# A nanobody against a Desulfatibacillum lumazine-binding protein

The nanobody covers a patch of this lumazine-binding protein where a helix lies beside a strand and a neighbouring loop. The helix presents several charged and polar side chains, while the strand offers exposed backbone and a largely hydrophobic stretch. All structures and binding effects here are computed, not measured.

Target sequence: MADNAQDLEMIKETVQNYFDGMYYGDVARLEKAFHAEAFLFGHFHGKFSHMPASGFFKMVASAPSLESKGEPFDMEILTIDVTGQVAAVKVRDVYMKMQFFDYLSLAKVDGEWKIVNKTYHHD

Starting nanobody: QVQLVESGGGSVQAGGSLRLSCVASGDTSKLKVMGWFRQAPGKEREGVAALNVRGGSTYYADSVKGRFTVSLDNAKNTVYLQMNSLKPEDTALYYCAADSYYLSLLASGDSWPYWGQGTQVTVSA

Predicted complex (target, then binder):
């Protein structure tokens, strides 16, 4: 109970770093959120694509941030499911003017919750 | 430490209206979402309405859309639930909930850390 509540708050903080990394174009926050060996897989413009987390960080760094373009913050956690030292989190985020639904797999590594995988779909 | 206190519950006949209030106090500056859940006897607690404190985005359960309105008075740290066209199936204990992260109303009640004690709404036929 108490351990689950603490883990839940830590998971939410990790996901917040993911949201803020994207919104502010802040790679340091993304690096806090993702495990260094994390991978992203998903469907983009009708094609299956994939990249390591480092590739995602470079993509985020290469463009003006959502914040600098005056875009609204439009991101939220839809579900959180925690079992022991692993978790599944579904989120909705508006990025690149598209609405994404991400399934985030997290694991607790050395006392910290990290995103180890993201799968995604956009409308 | 955030405390939530609901008020405004009561009894009303079907078709009537009630307005619930939830005052947040304590360390409220970081709250990002406030919302309402309800639990009828013998049923699971369900989300009713929620509001993103920063952007003002709102979400409603399908069963209450068009009848209920959630709103926020930021200066008073108070969220309201205006309930119109009440039906007997709206009878429940209504809880205010809040979080310092951007949770959807779809998120399980177990994901929400701050809760009020509840206020009873009873709608008679």

Numbering runs sequentially along each chain, with no antibody scheme. Mutations are always in the nanobody, and the residues they contact belong to the target. Each round modifies the parent, the best design so far.

Round 1. In CDR3, Y102 rests against target Q16, F73 and E76, and its backbone hydrogen bonds to that of I77. What does Y102I do? Prediction: the modelled interaction gets much weaker. No reliable pose emerges. Isoleucine branches close to the backbone and has no polar group, so it may fit poorly between the strand and Q16.

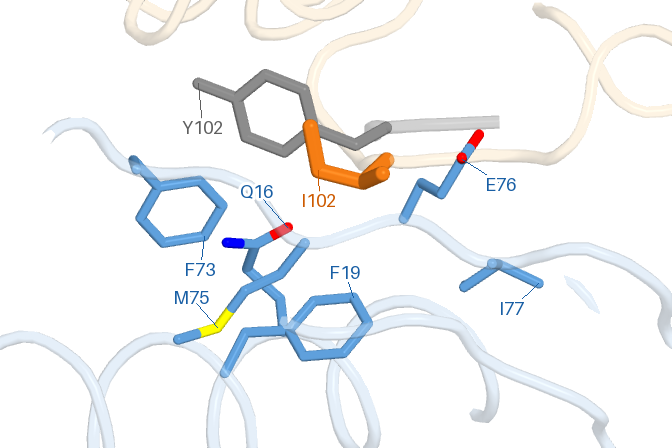
Y102I near target Q16, F73, E76 and I77, with the old side chain gray, the new one orange and target residues blue. The close-ups each come from a single predicted structure, whose polar contacts are dashed; the text goes by what most predictions agree on, which may be fewer bonds.

Round 2. A107, also in CDR3, makes a backbone-to-backbone hydrogen bond with target L78. How does A107I fare? Prediction: affinity is expected to fall sharply. The complex cannot be modelled with confidence, perhaps because a bulky, branched side chain crowds the loop where it meets the strand.

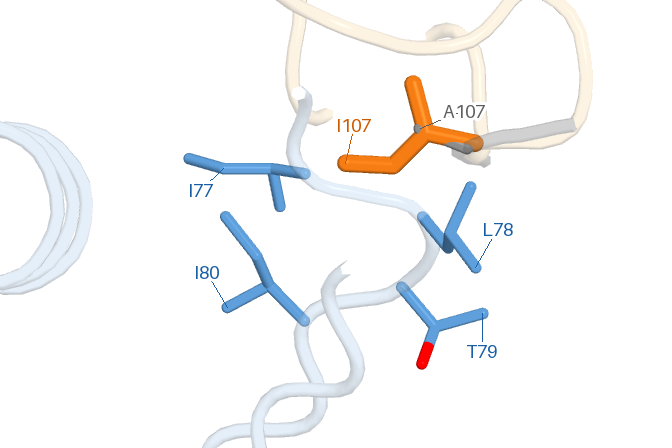
A107I beside target I77, L78, T79 and I80.

Round 3. What if Y102N puts a small amide where the ring touches target Q16, F73 and E76? Prediction: the modelled interaction gets stronger, making this the new parent. N102 keeps the F73 contact and the I77 backbone bond, and hydrogen bonds to Q16 through both side chain and backbone. Nanobody K32 now reaches Q16 and L103 reaches K12, although Y101 loses a hydrogen bond to E13. An amide pairs well with glutamine, which probably explains the gain.

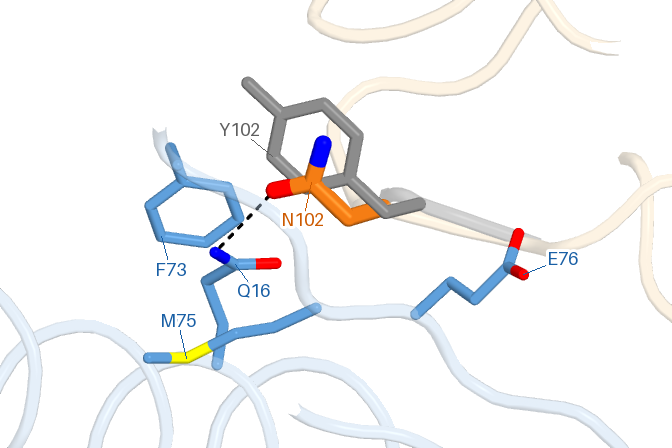
Y102N among target Q16, F73, M75 and E76.

Round 4. Next door, Y101 lies against K12, E13 and Q16 on the target helix. What follows from the same substitution here, Y101N? Prediction: the mutation is predicted to be strongly deleterious. It yields no dependable pose. Asparagine is probably too small to replace a ring lying across these long side chains.

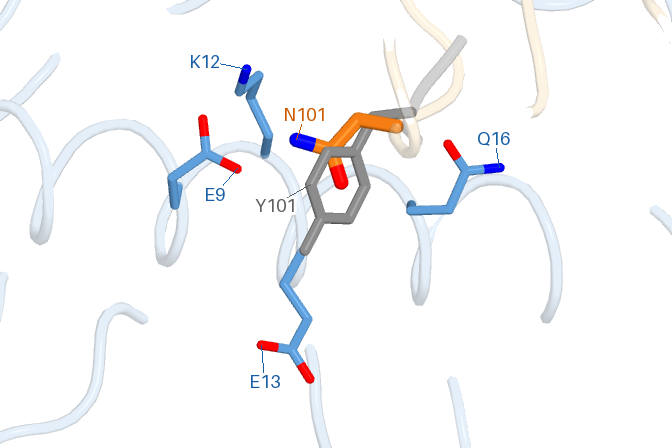
Y101N, laid onto the parent's pose, with target E9, K12, E13 and Q16.

Round 5. A107 still bonds to the backbone of target L78. What is the effect of A107Y? Prediction: predicted affinity is lower. The tyrosine settles against L78, T79 and I80, and nanobody Y59 gains a hydrogen bond to D74, but the L78 backbone bond disappears. The added bulk may shift the loop, at a cost the new contacts do not repay.

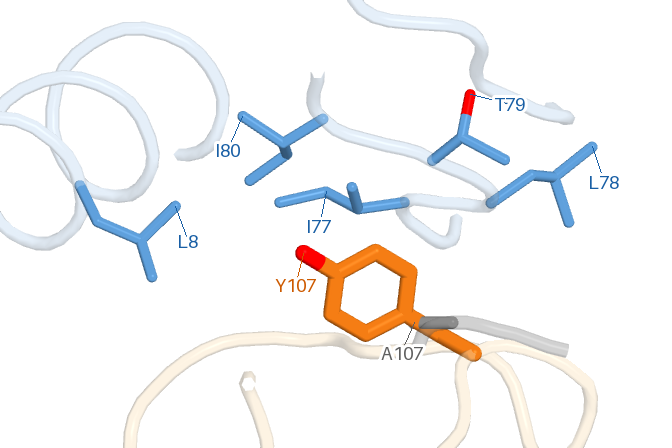
A107Y with target L8, L78, T79 and I80.

Round 6. L103 touches target K12 and I77, one charged and one hydrophobic. How does L103E play out? Prediction: it is expected to reduce affinity greatly. No convincing complex forms. Glutamate could in principle pair with K12, but placing a charge against I77 probably costs more.

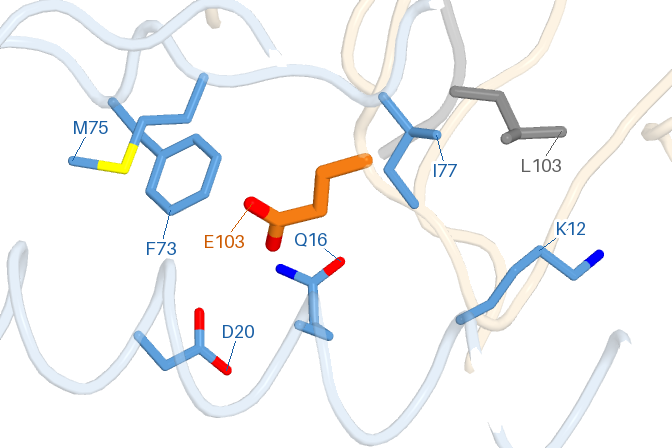
L103E, laid onto the parent's pose, near target K12, Q16, F73 and I77.

Round 7. Further along CDR3, D110 only grazes target L8, and the backbone of S111 hydrogen bonds to K12. What comes of D110Y+S111L? Prediction: the pair is expected to enhance affinity, and both mutations carry forward. Y110 contacts L8 and hydrogen bonds to the backbone of I80. L111 keeps the K12 bond and nestles against L8 and I80. Elsewhere, nanobody Y59 bonds to D74 and L103 leaves K12. Covering hydrophobic surface plausibly helps, though this round cannot apportion the credit.

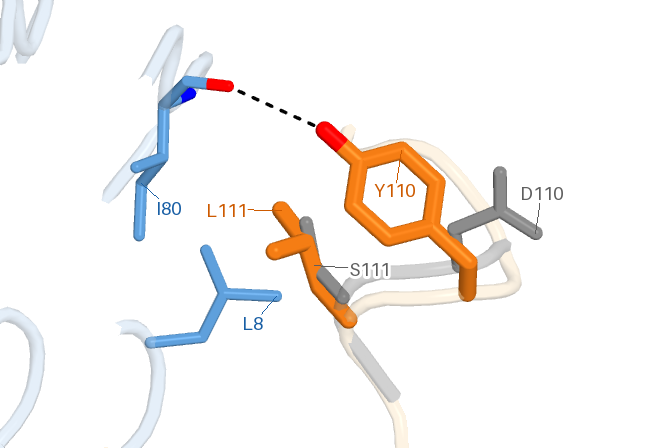
D110Y+S111L beside target L8 and I80.

Round 8. L103 now rests on target I77, while L106 only brushes L78. Where does L103K+L106Y lead? Prediction: predicted affinity is far lower. The binding pose becomes uncertain. As in round 6, a charge replaces the leucine beside I77, and this one could also repel K12, but L106Y may share the blame.

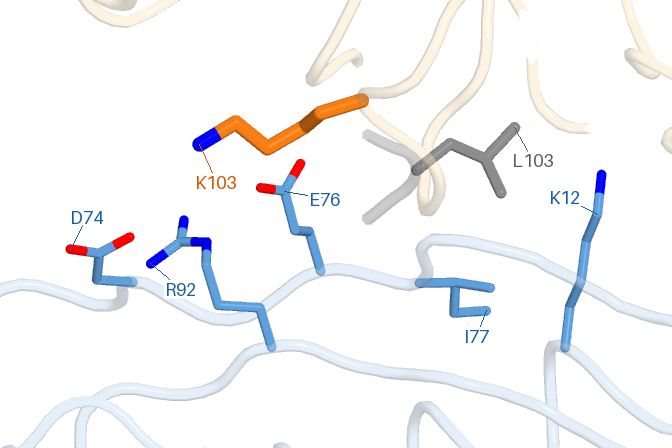
L103K with target K12, E76, I77 and R92.

Round 9. In this parent, A107 sits lightly by target I77 and L78, and Y110 contacts L8 and the I80 backbone. What does A107L+Y110V bring? Prediction: the modelled interaction gets weaker. L107 presses against L78 and T79, and nanobody S57 bonds to the F73 backbone, but V110 finds no lasting contact. Either mutation could be responsible, although the result fits the earlier losses with larger residues at 107.

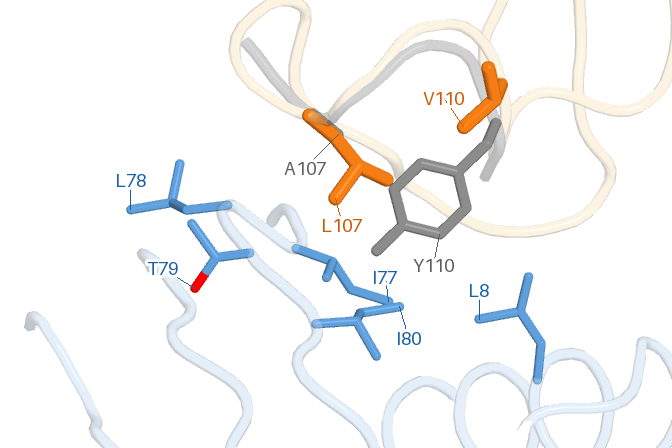
A107L+Y110V near target L8, L78, T79 and I80.

Round 10. In CDR2, N52 hydrogen bonds to the backbone of target F73. What happens with N52R? Prediction: the mutation is predicted to be beneficial and joins the parent. R52 forms a salt bridge with E76, and nanobody P113 comes to rest on E9. The K32 contact and N102 backbone bond with Q16 are lost, as is the Y59 bond to D74. Arginine's reach and positive charge likely outweigh those losses.

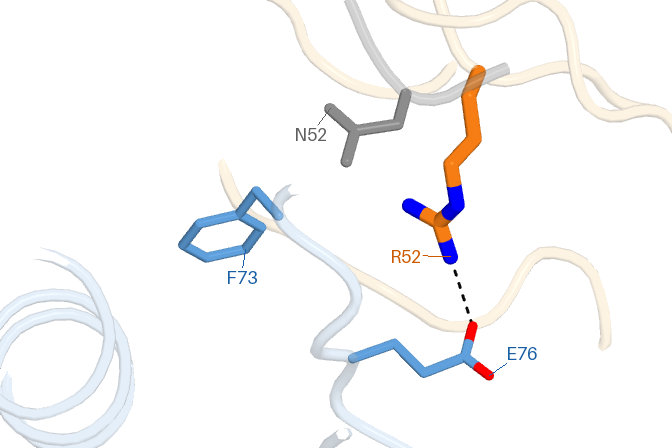
N52R with target F73 and E76.

Round 11. S104 touches target E76 and L78 and pairs with the I77 backbone, while L111 contacts I80 and bonds to K12. How does S104D+L111M compare? Prediction: the modelled interaction gets far weaker. M111 spreads along I77 to I80 and the backbone bonds at both positions survive, but D104 puts a negative charge beside E76, and L103 loses I77. Repulsion is a likely cause, though neither mutation is tested alone.

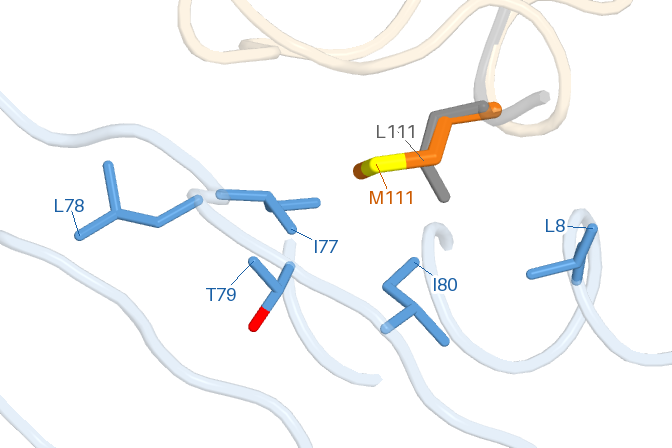
L111M with target L8, I77, L78, T79 and I80.

Round 12. D99 in CDR3 forms a salt bridge with target K12 but also sits near the negative E9. What does reversing its charge with D99R do? Prediction: a large drop in affinity is expected. No trustworthy pose is found. Losing the bridge and facing K12 with a positive charge probably matters more than any attraction to E9.

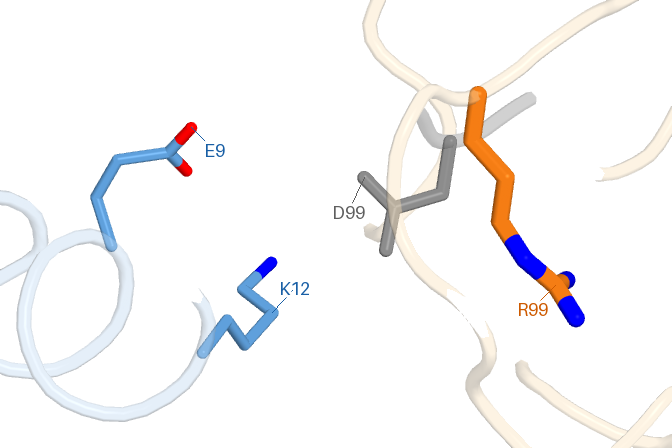
D99R near target E9 and K12.

Round 13. P113 leans on target E9. What is the result of P113S? Prediction: predicted affinity is higher, and this variant becomes the parent. S113 hydrogen bonds to both E9 and K12, while N102 regains its backbone bond to Q16 and touches F19. Serine can both donate and accept hydrogen bonds, which seems to suit these oppositely charged neighbours.

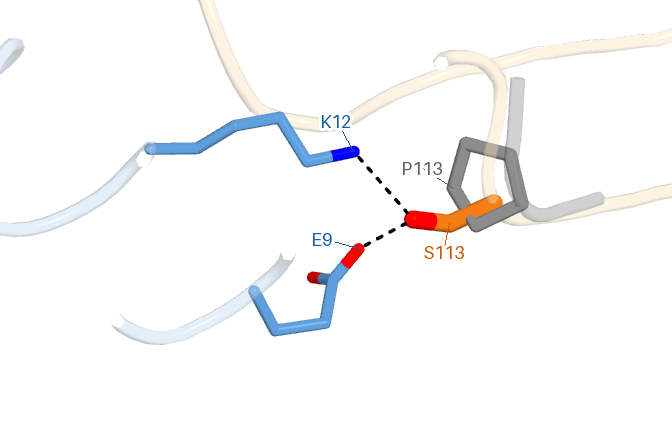
P113S beside target E9 and K12.

Round 14. Y110 hydrogen bonds to the backbone of target I80. What changes when Y110D restores the starting residue? Prediction: the mutation is predicted to be neutral, so the parent keeps Y110. D110 just skims L8, and L111 adds a contact with T79. The tyrosine appears dispensable here, suggesting that S111L supplied much of the gain in round 7.

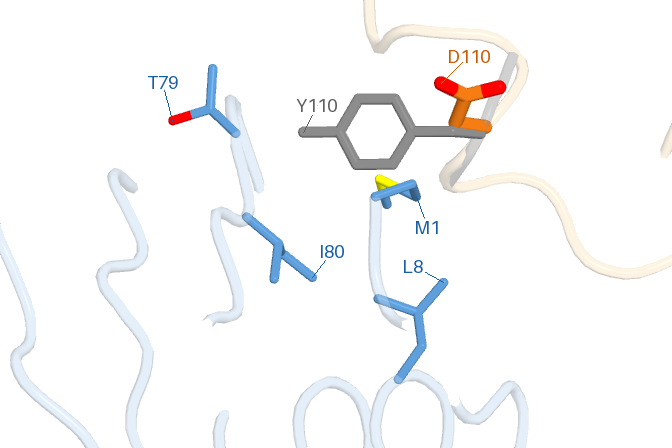
Y110D with target M1, L8, T79 and I80.

Round 15. Y101 lies against target K12, E13 and Q16, and is again hydrogen bonded to E13. How about Y101H? Prediction: predicted affinity is about the same, and Y101 stays. H101 retains the K12 and Q16 contacts and the E13 bond. A smaller polar ring apparently does the job that asparagine could not.

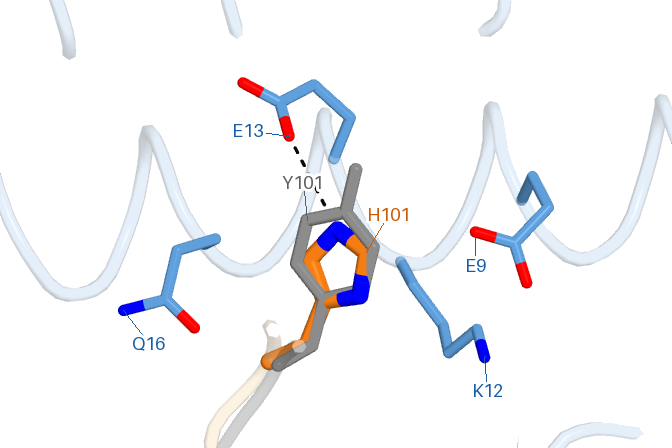
Y101H against target E9, K12, E13 and Q16.

The best design is that of round 13, carrying N52R+Y102N+D110Y+S111L+P113S. Its interface is modelled with confidence, and its predicted affinity is far higher than that of the starting nanobody.

Final nanobody: QVQLVESGGGSVQAGGSLRLSCVASGDTSKLKVMGWFRQAPGKEREGVAALRVRGGSTYYADSVKGRFTVSLDNAKNTVYLQMNSLKPEDTALYYCAADSYNLSLLASGYLWSYWGQGTQVTVSA

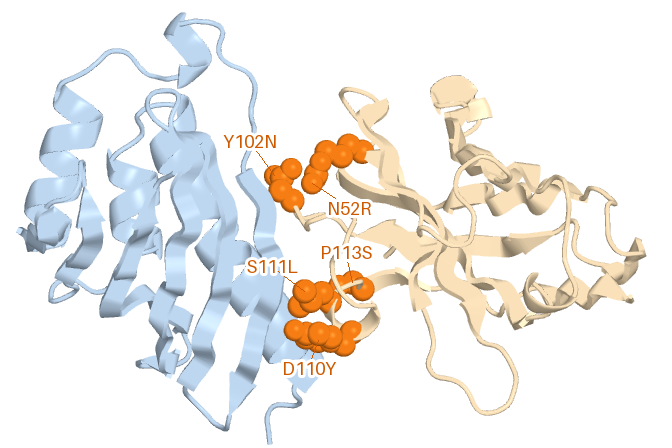
The final complex, with the target pale blue, the nanobody pale orange and side chains that differ from the start as orange spheres.

The predictions favor a binder whose CDR3 pairs with the backbone of target I77 through positions 102 and 104, with a small amide at 102 to engage Q16. Against the target helix, they favor aspartate at 99 for K12, a polar ring at 101, and serine at 113 for E9 and K12. Leucines at 103 and 111 suit target I77 and I80, arginine at 52 complements E76, and position 110 accepts tyrosine or aspartate. They argue against isoleucine at 102, asparagine at 101, bulk at 107, a charge at 103 and a positive charge at 99, and, less certainly, against a negative charge at 104 beside target E76.